Engineer: The target is an archaeal SAM-dependent methyltransferase, or possibly one domain of it: MDHYFSEKPTSEETIFKISVNALGLSFEMLSASGLFSKDALDTASKLLIEKSKISGTKGLDLGCGNGVVGICILKKYPATEVVFSDINERAVKICEKNLNKLKLKGKVIKSDLFEKISGEFDFILSNPPYAAGRDVCFKLIEESFNHLKKRGTLQIVARHNKGGKILSEKMENVFESVEALAKSGGFRVYMSVKN

The starting antibody Fv, numbered sequentially along each chain, is: VH: EVQLQESGPGLVKPSETLSLTCTVSGFPFRGRYSSWVRQPPGKGLEWLGVMRSRSRVDYNSVFKSRLTISKDNSKNQVSLKLSSVTAADTAVYYCARNQPYPYGLQYWGQGTLVTVSS VL: DIVLTQSPDSLAVSLGERATINCRASESLEDWGENFLHWFQQKPGQPPKLLIYRGSNRESGIPDRFSGSGSRTDFTLTISSLQAEDVAVYYCHQDVDDVYTFGGGTKVEIK

A model of the two together, with the target as the first chain:
Amino acid sequence: MDHYFSEKPTSEETIFKISVNALGLSFEMLSASGLFSKDALDTASKLLIEKSKISGTKGLDLGCGNGVVGICILKKYPATEVVFSDINERAVKICEKNLNKLKLKGKVIKSDLFEKISGEFDFILSNPPYAAGRDVCFKLIEESFNHLKKRGTLQIVARHNKGGKILSEKMENVFESVEALAKSGGFRVYMSVKN
Amino acid sequence: EVQLQESGPGLVKPSETLSLTCTVSGFPFRGRYSSWVRQPPGKGLEWLGVMRSRSRVDYNSVFKSRLTISKDNSKNQVSLKLSSVTAADTAVYYCARNQPYPYGLQYWGQGTLVTVSS
Amino acid sequence: DIVLTQSPDSLAVSLGERATINCRASESLEDWGENFLHWFQQKPGQPPKLLIYRGSNRESGIPDRFSGSGSRTDFTLTISSLQAEDVAVYYCHQDVDDVYTFGGGTKVEIK
């Protein structure tokens, strides 16, 4: 559900509220026009949120957008720490505003994939940037492997027929395993485990 | 050169278990997929299942209740077991190997005929 | 499981003439602009041989008279000038999802 804020008429952005209902949570957060795919992002993110398997405490929301995925994890699992990253400066700013508004702690980093991200995670959650093409999405998978702790997981949401098959094959090749956690409405959630 | 060789008994009695082994050589065994495909005499190809890189197996739904595919990395072998066989399971059995991306079933063994007869 | 329907079941073509084989899938075989449809040739007593992969890509060593076309659910294998050594059964095969399937086959003969 999107909600239009009436700001002074400028050309920079339009910020509005959305309602989030996932994992038994109900809350509002900010979003912005022109930052996210209208048709796929909310449905894909909800499926990833609902079907993710969280183990360990340190997570990464990779390509976080407004932060909805990582925010739901923080709210559902208060003992977790989540780093948020996106290449888009506007997405980083909105994510920061949302964390502050919701009184949640989280580090938000502007980064091209892992360029500015160090250390290892227990879990990485992502709705990969399909529009950026295969090379970027493959690099996301490869670099995720290198930034996961032993037994850590990469979990992505993908559209069947829009790269899901190709990405799941790449995950299986890199991690030597892949599991479909969910198949719903043209979307699938895939998980790989680093052993 | 990549070589695949099927081996196992050529004759199996009804109601027993058909057991075959595919030995892969000339190419890294790890990181590749191995499929089993069969062809009844005078009929078309039937894909049975695939052994993926970390022992995940996907099966043809028709045969899933009777099939087991397994592997032994130390011997570079993929094995097939088909339980409760009938005359309808008489076929040439092939192992075939495909790349995860972008290729299909590029490499095939010569196949081995298994006859189900009393 | 995805059903692949080949037509015709058999085809008789004069030497040097064009042979056309169709394969229709019960579901789309496309993912990210790639079509997970492959073509195989099988001669008597031999295992199948890969001709075309991913809809239209000719495998190494395959003569350029063989071509594949189509997308999503409708695919065609074309032999532009049939040769005697092209007498075989041709199969389409899909691996777009976890469970793979073959078409029923098309027997090509010299008229």

Analyst: The structures and binding effects here, however plausible, are computed and not measured.

Engineer: The first variant has leucine in place of both VH Arg52, which grazes the target's Glu172, and VL Phe36, which rests on the target's Lys165 and Ile166. How would that change the interaction?

Analyst: It is predicted to weaken it greatly, leaving no reliable pose. Losing a charge near Glu172 or a ring against Ile166 could each matter. The starting design remains the template, the best so far, on which each variant is built.

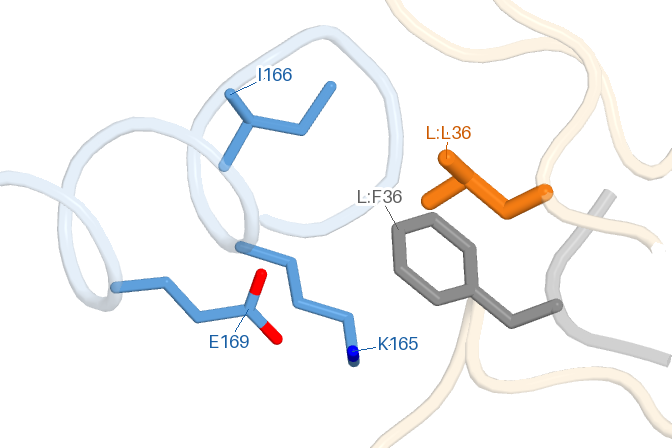
Leucine in place of VL Phe36 near Lys165, Ile166 and Glu169, with the old side chain gray, the new one orange and target residues blue. Each close-up shows one of several predicted models, with close polar atoms joined by dashes; the discussion ignores those that don't recur across predictions.

Engineer: VH Tyr33 hydrogen-bonds to Glu172, and VL Asp31 to the target backbone at Asn161 through Gly163, Lys165 and Ile166. Does binding survive threonine in place of Tyr33 and glutamine in place of Asp31?

Analyst: No, predicted binding falls sharply, and the Fv cannot be placed with confidence. A compact carboxylate suits a cluster of backbone amides, which neutral glutamine may serve poorly, while threonine lacks tyrosine's reach.

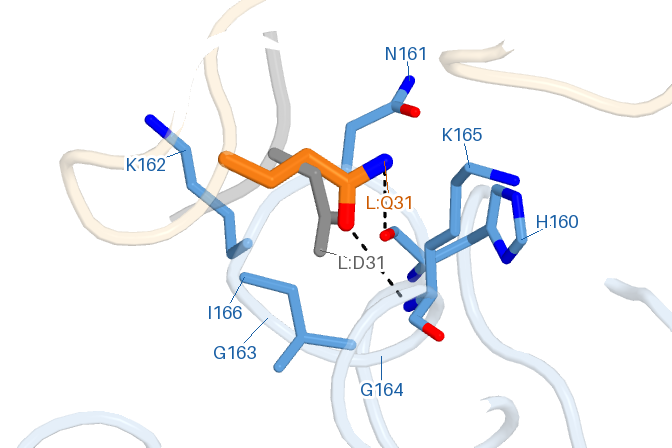
Glutamine in place of VL Asp31, beside the target stretch from His160 to Ile166.

Engineer: True or false: valine in place of that same VH Tyr33, with phenylalanine in place of VL Asp31, would favor binding.

Analyst: False; it is expected to disfavor binding strongly, again without a dependable pose. Neither side chain can make the original hydrogen bonds, though the pairing hides which loss matters more.

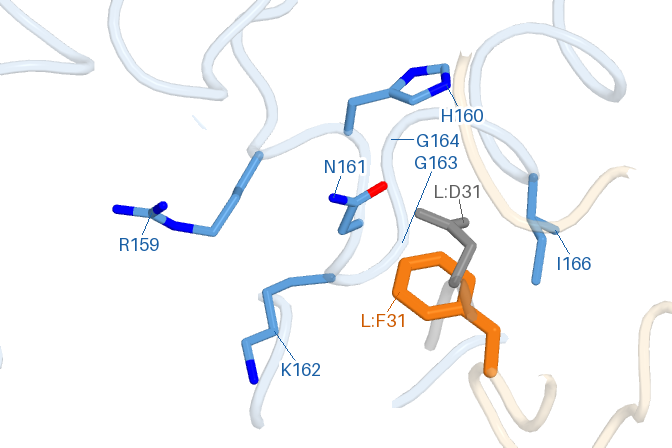
Phenylalanine in place of VL Asp31, near target residues including Asn161, Gly163 and Ile166.

Engineer: VH Arg54 lies against Ser177. VL Trp32 nestles among Tyr130, Gly133, Arg134, Cys137, Gly163, Ile166 and Leu167. True or false: isoleucine in place of Arg54 and glutamine in place of Trp32 make a weaker binder.

Analyst: True, the modelled binding is weaker, and the pose differs. VH Ile54 meets Glu176 and bonds to it through its own backbone, but VL Gln32 only brushes Ile166. Vacating that largely nonpolar pocket is the likelier cost.

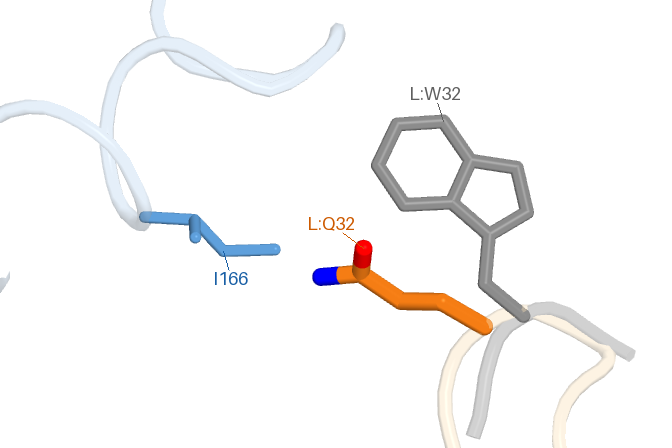
Glutamine in place of VL Trp32 near Ile166, with the old binder overlaid on the new pose.

Engineer: VH Pro100 skims Glu169 and Asn173, and VL Asp97 forms a salt bridge with Arg188. What would glutamine in place of Pro100 and tyrosine in place of Asp97 do?

Analyst: They would weaken predicted binding severely, and no credible pose emerges. Tyrosine cannot keep the charge pair, and removing proline may loosen CDR-H3.

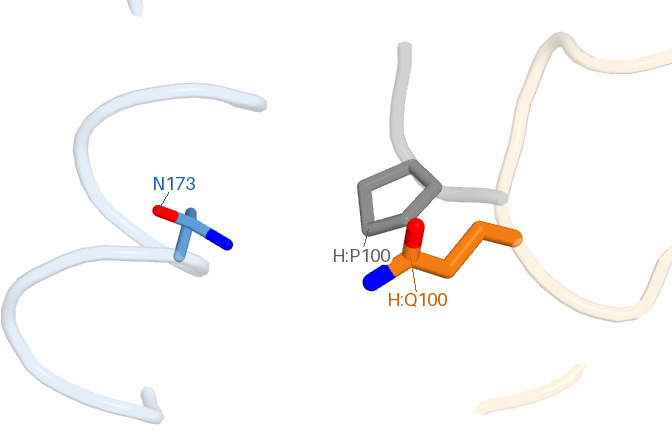
Glutamine in place of VH Pro100, near Asn173.

Engineer: VH Tyr101 lightly touches Arg134 and Glu169, while the backbone of VL Asp95 bonds to Lys165. Does binding hold with glycine in place of Tyr101 and asparagine in place of Asp95?

Analyst: No, it is computed to be far weaker, with the placement uncertain. The old contacts explain little, though glycine may make the loop floppier and asparagine removes a negative charge near a lysine.

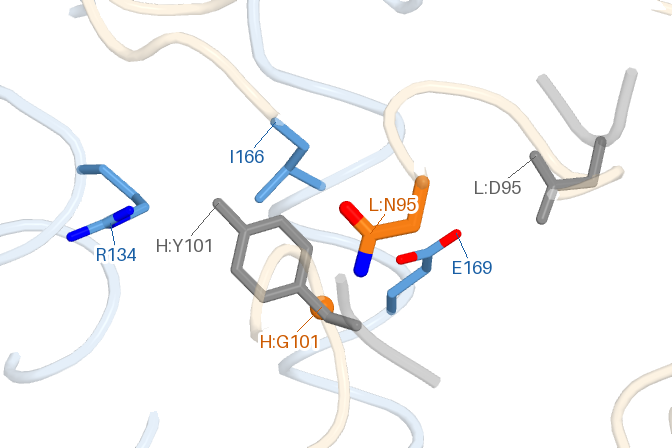
Glycine in place of VH Tyr101 and asparagine in place of VL Asp95, with Arg134, Ile166 and Glu169.

Engineer: VH Arg54 contacts Ser177, and VH Arg56 just reaches Val178. True or false: histidine in place of Arg54 and isoleucine in place of Arg56 would favor binding.

Analyst: True, by prediction, and this becomes the template. The pose shifts, VH His54 has no lasting contact, and VH Ile56 settles against Val178, Glu179, Ala180 and Tyr190. A branched hydrocarbon plausibly suits this strand surface. VH Arg52 gains bonds to Ser168 and Glu172, and VH Tyr33 to Glu169, while VL Asp31 loses some loop contacts. Neither mutation can take sole credit.

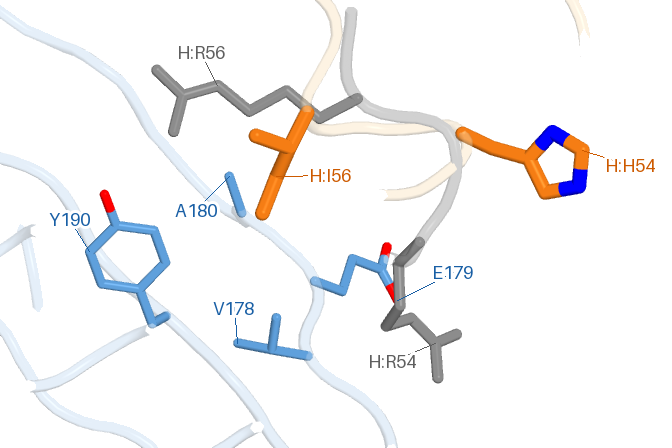
Isoleucine in place of VH Arg56 and histidine in place of VH Arg54, by Val178, Glu179, Ala180 and Tyr190, with the old binder overlaid on the new pose.

Engineer: VH Arg30 grazes Glu176, and VH Ser53 grazes Val178 and Glu179. True or false: leucine in place of Arg30 and alanine in place of Ser53 weaken the binder.

Analyst: True, it is predicted to become much weaker, with no trustworthy pose. Such light contacts hardly explain that, although both mutations remove polar groups beside an acidic patch.

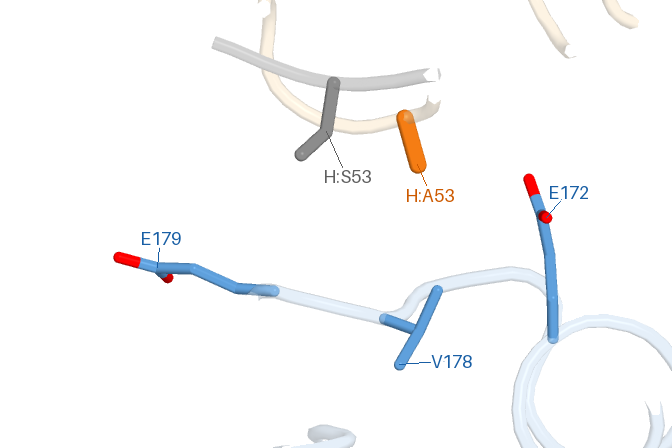
Alanine in place of VH Ser53, near Glu172, Val178 and Glu179.

Engineer: VL Trp32 fills its pocket and now bonds to the Tyr130 backbone. How would valine in place of Trp32, plus asparagine in place of VH Arg30 beside Glu176, change things?

Analyst: Expected binding drops steeply, and the pose is unresolved. Valine is probably too small for the pocket, and the charge near Glu176 is lost too.

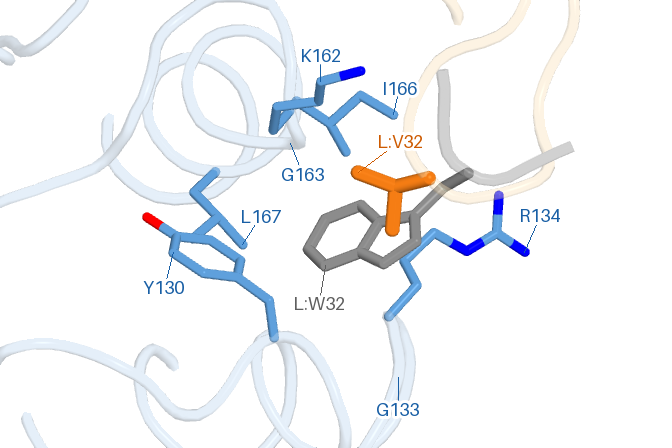
Valine in place of VL Trp32, among residues including Tyr130, Arg134, Ile166 and Leu167.

Engineer: VH Ser55 touches Ala180 and bonds to its backbone. VL Asp98 bonds to His160 and pairs with Lys183 and Arg188. Does binding survive threonine in place of Ser55 and glutamate in place of Asp98?

Analyst: Yes, and it is predicted to improve, so both enter the template. VH Thr55 keeps the Ala180 contacts and adds a hydrogen bond to Glu179, while VH Arg30 closes on Glu176. VL Glu98 still touches His160 and pairs with Arg188, but loses the His160 bond and the Lys183 bridge. The gain may therefore come from threonine, though nothing isolates it.

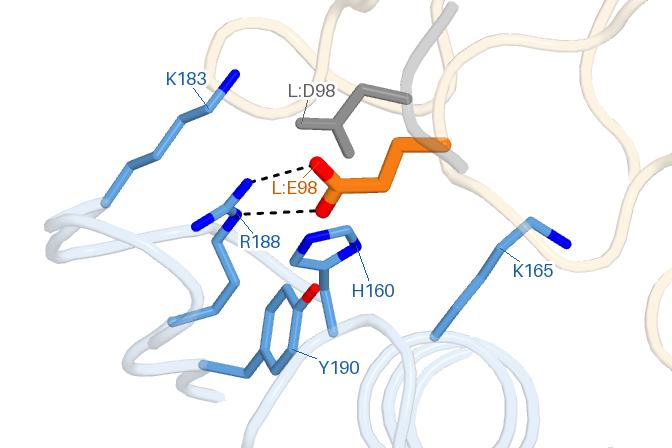
Glutamate in place of VL Asp98, near residues including His160, Lys183 and Arg188.

Engineer: VH Arg52 now bonds to Ser168, lies against Glu169 and pairs with Glu172. True or false: isoleucine in place of Arg52, with histidine in place of the pocket-filling VL Trp32, would favor binding.

Analyst: False; the prediction is far worse, without a convincing pose. Isoleucine cannot reproduce arginine's polar network, and histidine may be too small and polar for the pocket.

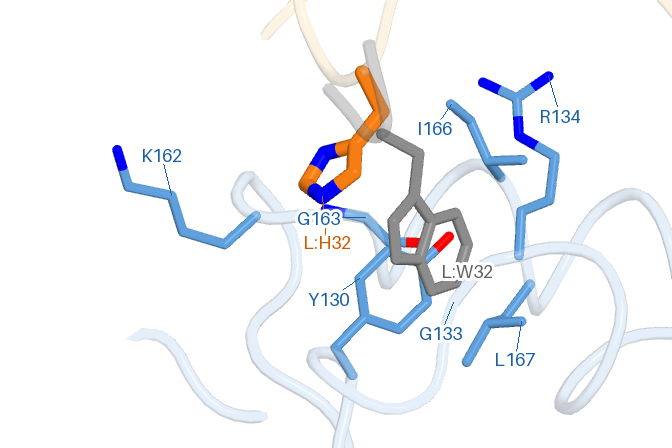
Histidine in place of VL Trp32, among residues including Tyr130, Arg134, Ile166 and Leu167.

Engineer: VH Arg32 brushes Glu172, and VH Thr55 bonds to Glu179 and Ala180. True or false: lysine in place of Arg32 and histidine in place of Thr55 make a weaker binder.

Analyst: True, computed binding declines. VH Lys32 finds no stable partner, and VH His55 merely leans on Glu179. VH Arg30 and Arg52 also lose contacts. A ring probably cannot stand in for the short hydroxyl side chain.

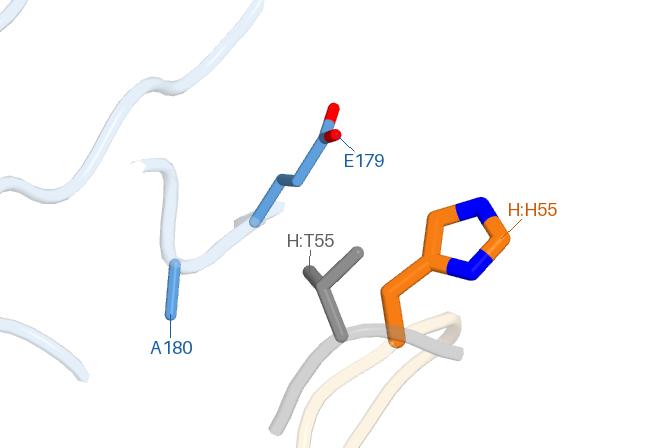
Histidine in place of VH Thr55, beside Glu179 and Ala180.

Engineer: VH Asp58 pairs with Lys183, and VL Trp32 still occupies its pocket, bonded to Tyr130. How would glutamate in place of Asp58 and phenylalanine in place of Trp32 change the interaction?

Analyst: They are predicted to strengthen it, and both are carried forward. VH Glu58 keeps the salt bridge. VL Phe32 gives up the hydrogen bond but touches the same pocket residues, suggesting that a nonpolar aromatic ring matters more than that bond. VL Asp97 gains contact with Asn161 and VL Tyr100 bonds to Lys165, while VH Arg52 fits Ser168 less closely. Either mutation could supply the gain.

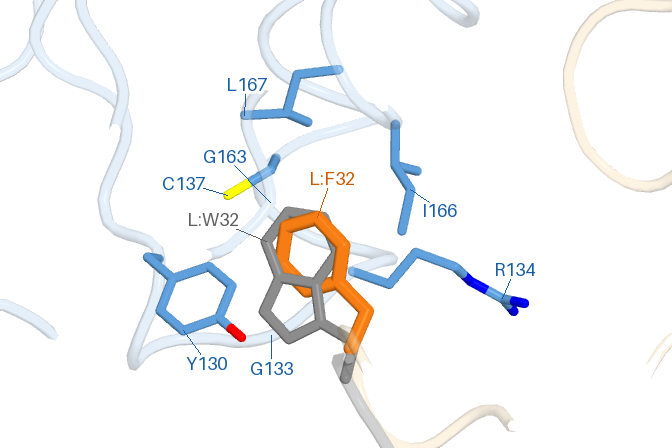
Phenylalanine in place of VL Trp32, among residues including Tyr130, Cys137, Ile166 and Leu167.

Engineer: VH His54 grazes Glu179, and VL Asp95 has its backbone bond to Lys165. Does binding stay intact with asparagine in place of His54 and glutamate in place of Asp95?

Analyst: No, it weakens in the model. VH Asn54 makes no steady contact, and VL Glu95 keeps the bond, so the local changes explain little. The cost may be indirect, since VH Tyr33 and Arg52 lose their hold on Glu172.

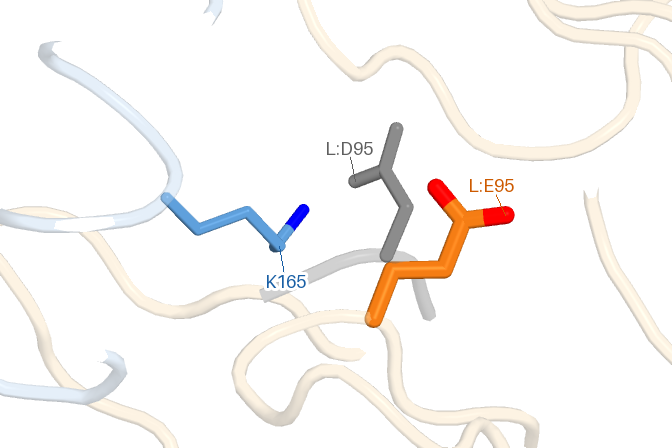
Glutamate in place of VL Asp95, beside Lys165.

Engineer: VH Gly104 has no regular target contact, and VL Phe36 rests on Ile166. True or false: alanine in place of Gly104 and lysine in place of Phe36 would favor binding.

Analyst: False; they are expected to disfavor it heavily. VH Ala104 stays clear of the target. VL Lys36 gains a salt bridge with Glu169 but leaves Ile166, and hydrogen bonds from VH Thr55, VH Tyr101 and VL Asp31 disappear. The charge pair may not repay the lost nonpolar contact, or alanine may distort CDR-H3.

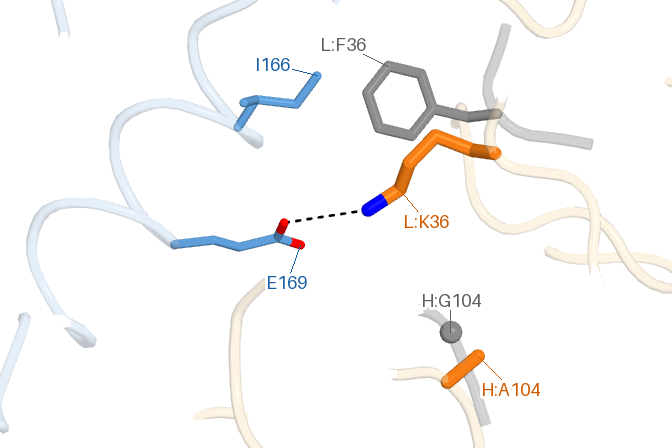
Lysine in place of VL Phe36 and alanine in place of VH Gly104, with Ile166 and Glu169.

Engineer: VH Thr55 bonds to Glu179 and Ala180. VH Tyr101 now bonds to Arg134 and Glu169 and covers Phe138 and Ile166. True or false: isoleucine in place of Thr55 and leucine in place of Tyr101 weaken the binder.

Analyst: True, predicted binding is much weaker. VH Ile55 only rests on Glu179, VH Leu101 scarcely reaches Glu169, and the VH Tyr33 and Arg52 contacts with Glu172 slip. Both mutations remove a bonding hydroxyl, which hydrocarbon presumably cannot replace.

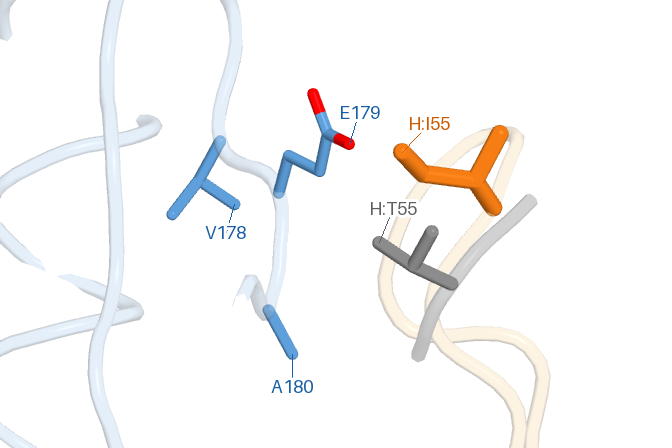
Isoleucine in place of VH Thr55, beside Val178, Glu179 and Ala180.

Engineer: VL Phe32 fills the pocket, and VL Glu98 touches His160 and pairs with Arg188. What would leucine in place of Phe32 and threonine in place of Glu98 do?

Analyst: They would greatly weaken modelled binding, so the template stands. VL Leu32 misses Cys137 and Leu167, and VL Thr98 keeps His160 but loses the salt bridge. VH Ser53 also loses hydrogen bonds. Shallower filling and the missing charge probably outweigh gains elsewhere, such as VL Asp95 pairing with Lys165.

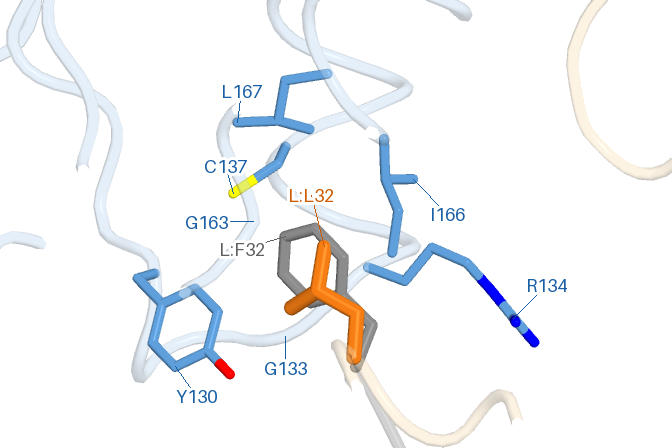
Leucine in place of VL Phe32, among residues including Tyr130, Cys137, Ile166 and Leu167.

Engineer: Which design is best overall?

Analyst: The template carrying VH His54, Thr55, Ile56 and Glu58 with VL Phe32 and Glu98. It is predicted to bind far better than the start, with a confidently modelled interface: VH: EVQLQESGPGLVKPSETLSLTCTVSGFPFRGRYSSWVRQPPGKGLEWLGVMRSHTIVEYNSVFKSRLTISKDNSKNQVSLKLSSVTAADTAVYYCARNQPYPYGLQYWGQGTLVTVSS VL: DIVLTQSPDSLAVSLGERATINCRASESLEDFGENFLHWFQQKPGQPPKLLIYRGSNRESGIPDRFSGSGSRTDFTLTISSLQAEDVAVYYCHQDVDEVYTFGGGTKVEIK

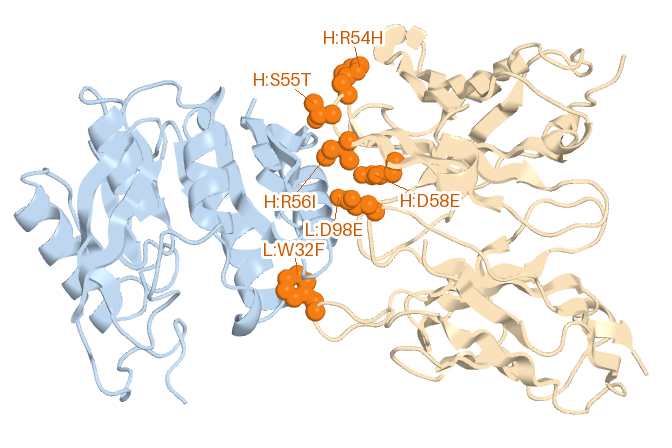
The final complex, with the target pale blue, the binder pale orange and side chains that differ from the start as orange spheres.

Engineer: What does this target want from a binder?

Analyst: The mutations come in pairs, so single positions are inferences. The predictions favor a nonpolar aromatic ring at VL 32, reaching Cys137 and Leu167, with VL Phe36 and VH Tyr101 covering Ile166. Along the strand from Val178 to Ala180, they favor small hydroxyl side chains at VH 53 and 55 and a branched hydrophobic one at VH 56.

They also favor matched charges: acids at VL 34, VL 98 and VH 58 facing Arg134, Arg188 and Lys183, and arginines at VH 30 and 52 facing Glu176 and Glu172. VH Tyr33 beside Glu172 and VL Asp31 beside the Gly163 backbone appear worth keeping. They argue against aliphatic or polar residues in the aromatic pocket, removing bonding hydroxyls or paired charges, and giving up nonpolar contact for a new salt bridge.